The binder covers a surface with two characters: a broad, greasy face built from helices, with charged residues around it, and a strand that offers its backbone to a neighbor. The target is an HK97 gp10 family phage protein from an uncultured Caudovirales phage, and the sequence shown may be only one domain of it. Every structure and every outcome here is a computer's prediction, not a laboratory measurement.

The target reads: MANDITMNVNIKNTISSSLAKIQKKLDALPKEAFNEFVKETPIRSGNARRNTKLVGDEIRANYPYAKRLDEGYSQQSPDGMVKPTEAFLQKRMKQILRGK

The binder, a 67-residue minibinder, starts as: MRVRLNLPRQFAVEVRREVARDPRAPRREIRTLIEAMKRIRRASRTGDPGAREAIRDLIDFLERLLR

Co-folded model of the target and the binder:
Amino acid sequence: MANDITMNVNIKNTISSSLAKIQKKLDALPKEAFNEFVKETPIRSGNARRNTKLVGDEIRANYPYAKRLDEGYSQQSPDGMVKPTEAFLQKRMKQILRGK
Amino acid sequence: MRVRLNLPRQFAVEVRREVARDPRAPRREIRTLIEAMKRIRRASRTGDPGAREAIRDLIDFLERLLR
């Protein structure tokens, strides 16, 4: 009878394995989200990307046309920056919980 | 434009979804997750009131599963 071993393996595959690993992966998320947001920011002069900053867990797009870009005004990023960043975070958090 | 990530709140939502997907998780592993959430709630990096409330709600949910 291998119930305890089978249960332990299933839990480790379903829920993240340790407190330290969970905390470390969560600490990395703000920078990962920022990188995704910048990746989704359209490039013309580079001004938008240069004026995007991460302050704590807040992304600041410090230029006047940021909202229009986020609404899809640029063909480079028809879904803007926020929606793809949120999708990335949801996917990443599922990975963290599944031990990946 | 300012975008607050609210990572502890969003993580609590995803934890709840994963626990609901596998309701037969062993009680020991649910207790470990509760401990992790309590430590994250106590960490100063989660000073946002909305995030702290979401983690509190998740802890309450997990503790009810153990009853």
């Amino acid at each position: 009878m291998a119930n305890d071993i089978t249960m332990n393996v299933n839990i480790k595959n379903t829920i993240s394995s340790s407190l330290a690993k969970i905390q470390k992966k969560l600490d990395a998320l703000p920078k990962e989200a920022f990188n995704e947001f910048v990746k989704e920011t359209p490039i013309r002069s580079g001004n938008a990307r240069r004026n995007t900053k991460l302050v704590g867990d807040e992304i600041r797009a410090n230029y006047p046309y940021a909202k229009r870009l986020d609404e899809g005004y640029s063909q480079q990023s028809p879904d803007g920056m926020v929606k793809p960043t949120e999708a990335f975070l949801q996917k990443r958090m599922k990975q963290i919980l599944r031990g990946k | 434009m300012r975008v607050r990530l609210n990572l502890p709140r969003q993580f609590a939502v995803e934890v709840r979804r994963e626990v609901a997907r596998d309701p037969r998780a062993p009680r020991r592993e649910i207790r470990t997750l509760i401990e992790a959430m309590k430590r994250i709630r106590r960490a100063s990096r989660t000073g946002d009131p909305g995030a702290r409330e979401a983690i509190r709600d998740l802890i309450d949910f997990l503790e009810r599963l153990l009853r």

In the starting model, the binder's first strand lies along the target's strand, sharing backbone hydrogen bonds with target A61, I59 and D57. Binder M1 and L5 fill greasy spots beside it. The binder's first helix runs over target L26, L89, M93 and L97, while its second helix sits near target L19. This design is the first template; a change is carried forward only when it is predicted to improve on the template.

The first trial makes two changes together, R2W and L5R. Binder R2 pairs its charge with target E58, and L5 nestles among target P30, A33, D57 and I59. Where would you expect the double variant to stand against the template in predicted binding? Far behind it, so the template stays. The model gives no trustworthy placement for either new side chain. A charged arginine probably suits L5's greasy surroundings poorly, but this trial cannot divide the blame.

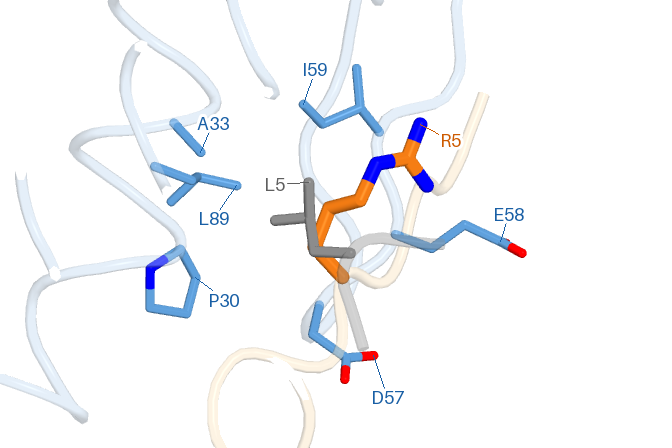
L5R, with the old side chain in gray, the new one in orange and target P30, A33, D57, E58, I59 and L89 in blue, laid onto the earlier design's pose. Each close-up shows one of several predicted models, with close polar atoms joined by dashes; a bond that most other predictions lack is treated as absent in the text.

Next, suppose we introduce E14D and A36T together. Binder E14 rests against target M93 and K94, and A36 against target L19. What happens to predicted binding? It decreases, and the template stays. The new side chains again have no reliable placement, so the contacts cannot say why, or which change matters more.

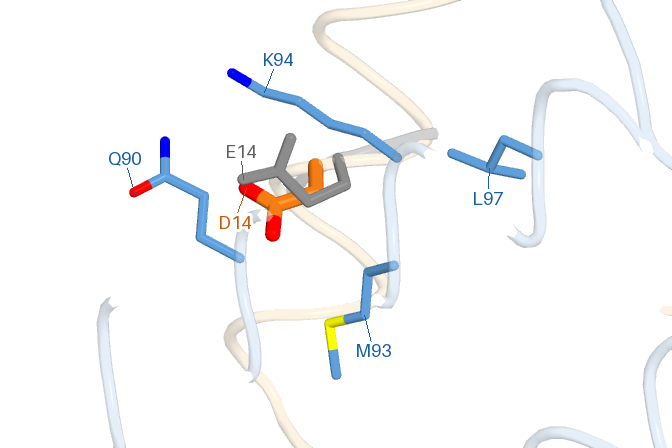
E14D beside target Q90, M93, K94 and L97, laid onto the earlier design's pose.

Now look at binder Q10, which leans on target M93. Which direction does predicted binding move with Q10V? Nowhere; it stays about flat, and the template keeps Q10. V10 still touches M93, while nearby binder L5 gains target L89 and L7 loses M93. One modest contact seems to have been exchanged for another.

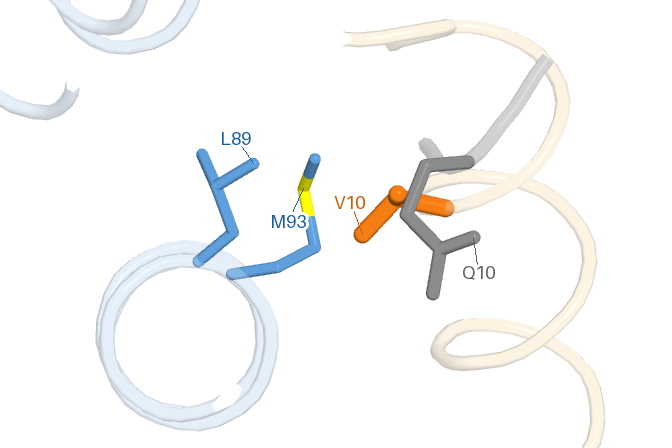
Q10V beside target L89 and M93.

The same position can carry a charge instead. Is Q10R worth synthesizing if the goal is tighter binding? Likely yes: it is predicted to be better, and R10 joins the template. R10 keeps M93 and adds a salt bridge with target E86, although binder R4 loses its own with target D57. The likely gain is the pairing of opposite charges, which neither glutamine nor valine can offer.

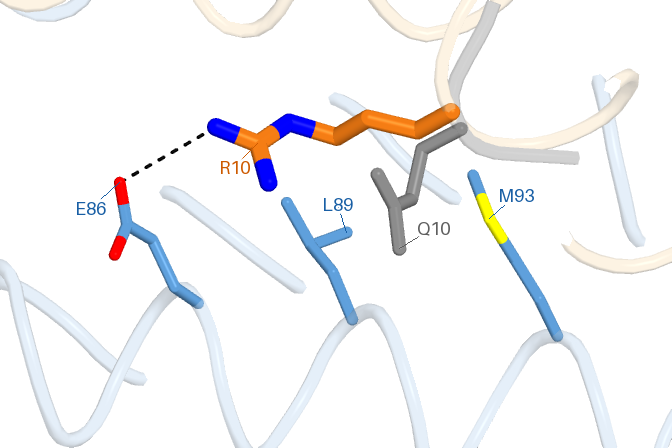
Q10R beside target E86, L89 and M93.

Two more changes arrive together: E18D and R39Q. Binder E18 touches target L97 and forms a salt bridge with target R98; R39 only brushes target Q23. Does the pair sacrifice predicted strength? Yes, and by a large margin, so the template is unchanged. D18 keeps the negative charge but makes only faint contact with K94, L97 and R98, while Q39 gains L19. The shorter acid may be unable to hold the salt bridge, though the two changes are not separated.

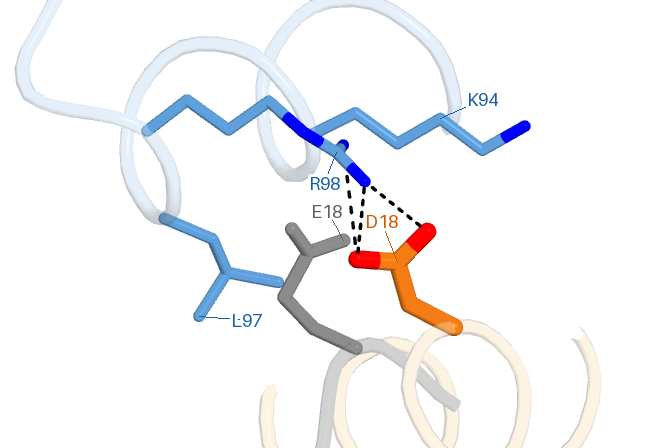
E18D beside target K94, L97 and R98.

Return to binder A36, which sits lightly near target L19, I22 and Q23. Is A36L likely to make the binder stickier toward the target? Yes, much stickier by prediction, and L36 enters the template. It now rests firmly against L19 and I22. The larger greasy side chain probably covers greasy surface that alanine is too small to fill.

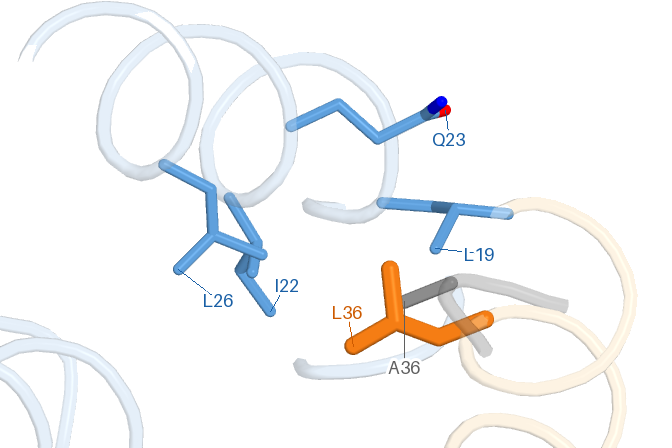
A36L beside target L19, I22, Q23 and L26.

With R10 in place, try R10Y. The arginine holds its salt bridge with target E86 and touches M93. Where does the tyrosine variant stand in predicted binding? Far behind the template, which keeps R10. Y10 reaches L89, Q90 and M93, but the salt bridge is gone and the whole pose shifts. Tyrosine carries no charge to answer E86, which probably accounts for part of the loss.

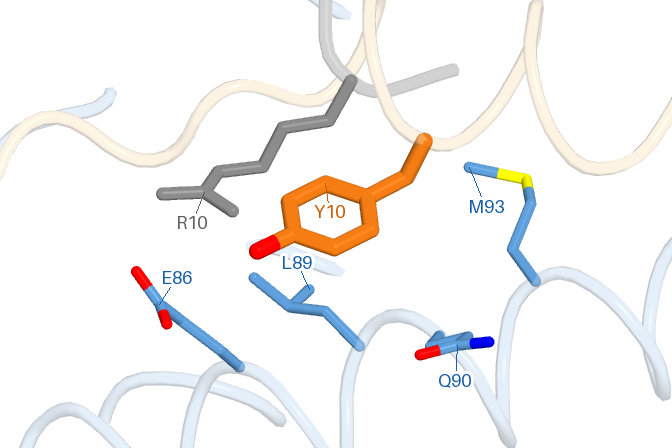
R10Y beside target E86, L89, Q90 and M93.

Suppose we now introduce E14L. Binder E14 lies against target Q90 and M93. What happens to predicted binding? It stays about where it was, and the template keeps E14. L14 touches M93 and K94; nearby, E18 gains a salt bridge with K94, while E18 and R21 both lose contact with R98. The gains and losses may roughly cancel.

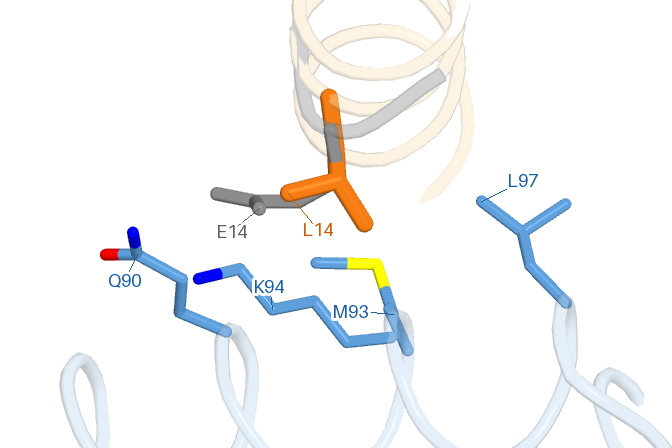
E14L beside target Q90, M93, K94 and L97.

Binder F11 sits deep in the greasy patch, against target L26, M93 and L97. Which direction does predicted binding move with F11V? Downward, so F11 stays. V11 still meets L26 and M93 but no longer reaches L97. The smaller side chain likely leaves part of the patch uncovered.

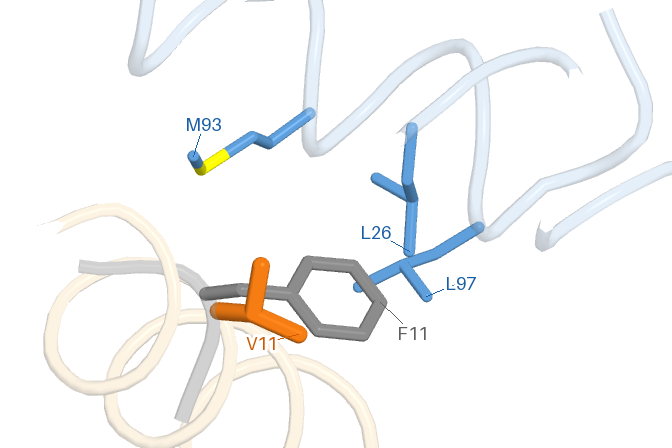
F11V beside target L26, M93 and L97.

Binder E35 makes only slight contact with target L19. Is E35R worth synthesizing for tighter binding? Probably not; predicted binding looks about the same, and the template is unchanged. R35 has the same faint contact with L19. Where a side chain does so little at the interface, even a reversed charge may pass unnoticed.

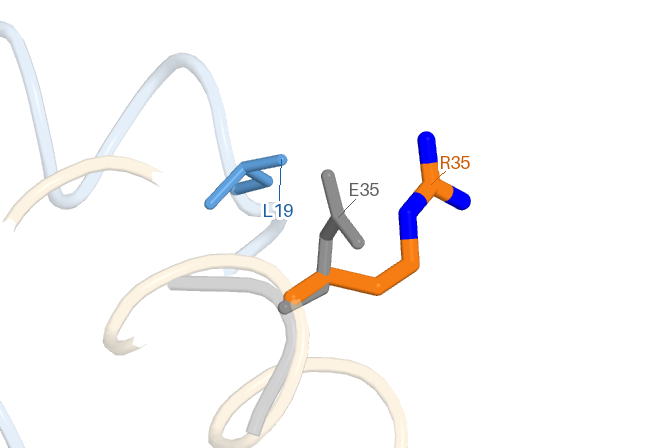
E35R beside target L19.

Now take P26L and L33D together. Binder P26 has no steady contact with the target, and L33 only grazes target L97. Does the pair sacrifice predicted strength? Yes, heavily, and the template stays. Neither new residue touches the target steadily, yet the pose shifts, and L36 loses L19. Such light starting contacts don't explain so large a fall, and the two changes can't be told apart.

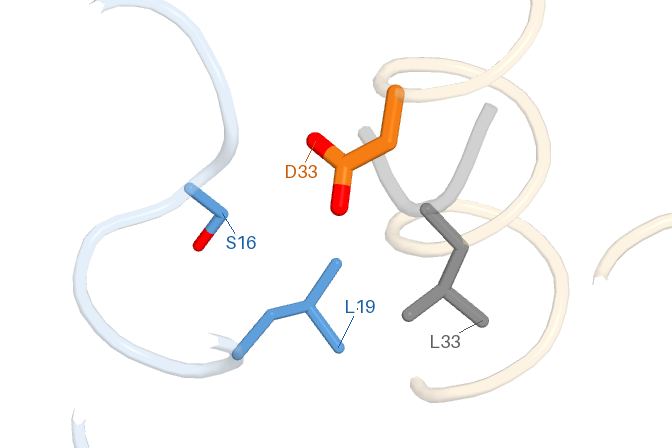
L33D with target S16 and L19, the old binder laid onto the new pose.

At the start of the binder's strand, M1 touches target F37, A61, A66 and D70, and shares a backbone hydrogen bond with A61. Is M1E likely to make the binder stickier? No, less sticky by prediction, so M1 remains. E1 keeps the backbone bond but loses F37 and brings a negative charge close to negatively charged D70. That repulsion, along with the lost greasy contact, is the likely cost.

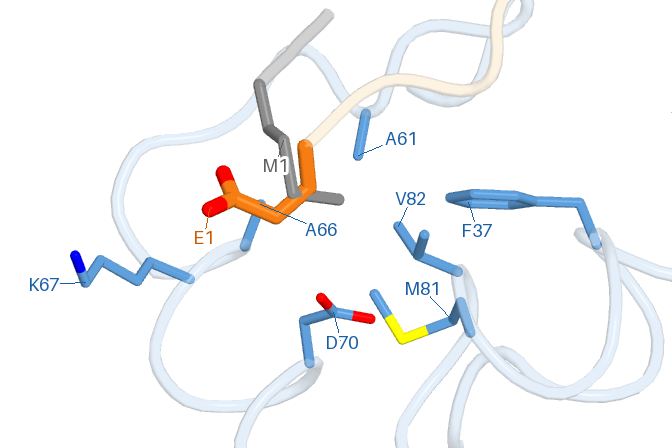
M1E beside target F37, A61, A66, K67, D70, M81 and V82.

Binder N6 contributes through its backbone, which hydrogen-bonds to target D57. Where does N6W stand in predicted binding? Behind the template, which keeps N6. W6 makes no steady contact with the target, and the bond to D57 is gone. Bulky tryptophan may simply fit poorly here, but the contacts give only a partial account.

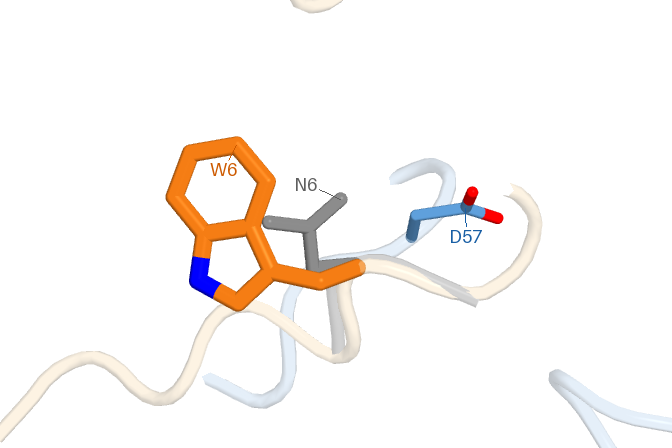
N6W beside target D57.

Two changes again: R4P and E29R. Binder R4 now lies only loosely near target D57 and E58, and E29 has no steady contact. What happens to predicted binding when both go in? It increases, and both join the template. P4 stays loosely placed, while R29's side chain hydrogen-bonds to the backbone of target L97. N6's bond to D57 and L7's contact with L29 disappear. The new bond from R29 may help, but the share of each change is unknown.

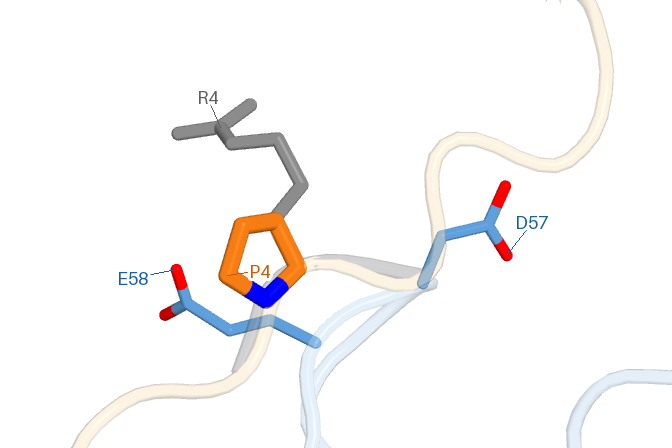
R4P beside target D57 and E58.

Next come E14V and L36E. Binder E14 touches target M93, and L36 sits among L19, I22 and L26. Which direction does predicted binding move? Steeply downward, and the template holds. V14 touches M93 and K94; E36 keeps all three greasy neighbors and even adds a hydrogen bond to Q23. A charge placed among greasy residues is a plausible culprit, though the changes were made together.

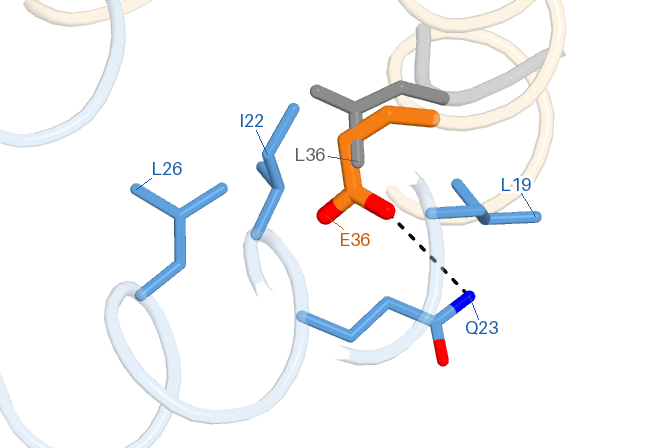
L36E beside target L19, I22, Q23 and L26.

Finally, L5R is tried alone. Binder L5 still touches target P30, A33, D57 and I59, and shares a backbone hydrogen bond with D57. Is this variant worth synthesizing for tighter binding? No, it is predicted to bind far worse, and L5 stays. R5 has no dependable placement. This single change is enough for a large predicted loss, probably because a charge sits badly in a largely greasy setting; R2W's effect remains unknown.

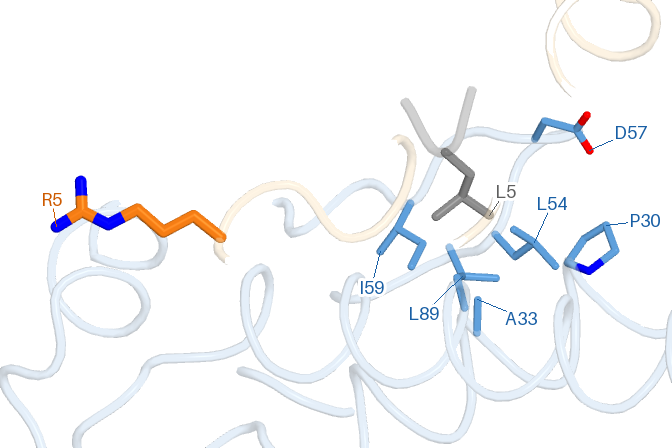
L5R beside target P30, A33, L54, D57, I59 and L89, laid onto the earlier design's pose.

The overall best is therefore the template carrying Q10R, A36L, R4P and E29R, predicted to bind far better than the starting design: MRVPLNLPRRFAVEVRREVARDPRAPRRRIRTLIELMKRIRRASRTGDPGAREAIRDLIDFLERLLR

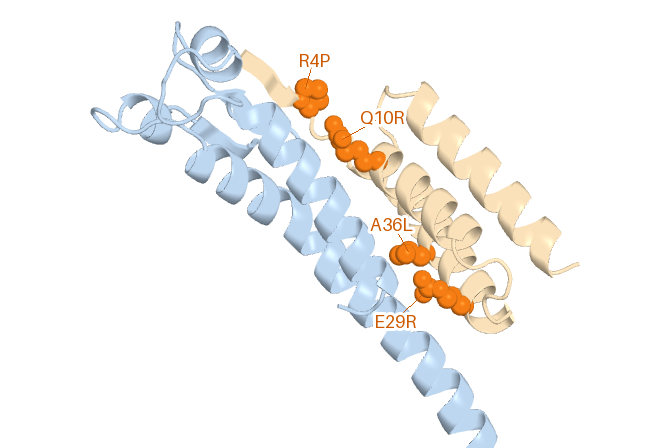
The whole final complex, with the target in pale blue, the binder in pale orange and the side chains that differ from the start as orange spheres.

What does this target want from a binder? The predictions favor greasy side chains where its surface is greasy: leucine at binder positions 5 and 36, phenylalanine at 11 and methionine at 1. They count against arginine at 5, a smaller valine at 11 and a negative charge at 1, near D70. At 36, leucine clearly beats alanine, while threonine and glutamate fared badly only alongside other changes.

Charge pays where it finds a partner. At position 10, arginine facing E86 is favored over glutamine and over tyrosine, and valine merely matched glutamine. Glutamate at 18, facing R98, looks worth keeping, though its shorter cousin was tested only in company. Proline at 4 and arginine at 29 are favored as a pair. Positions 14 and 35 look more forgiving, since leucine at 14 and arginine at 35 changed little. Tryptophan at 6 is best avoided, as is the combination of leucine at 26 with aspartate at 33.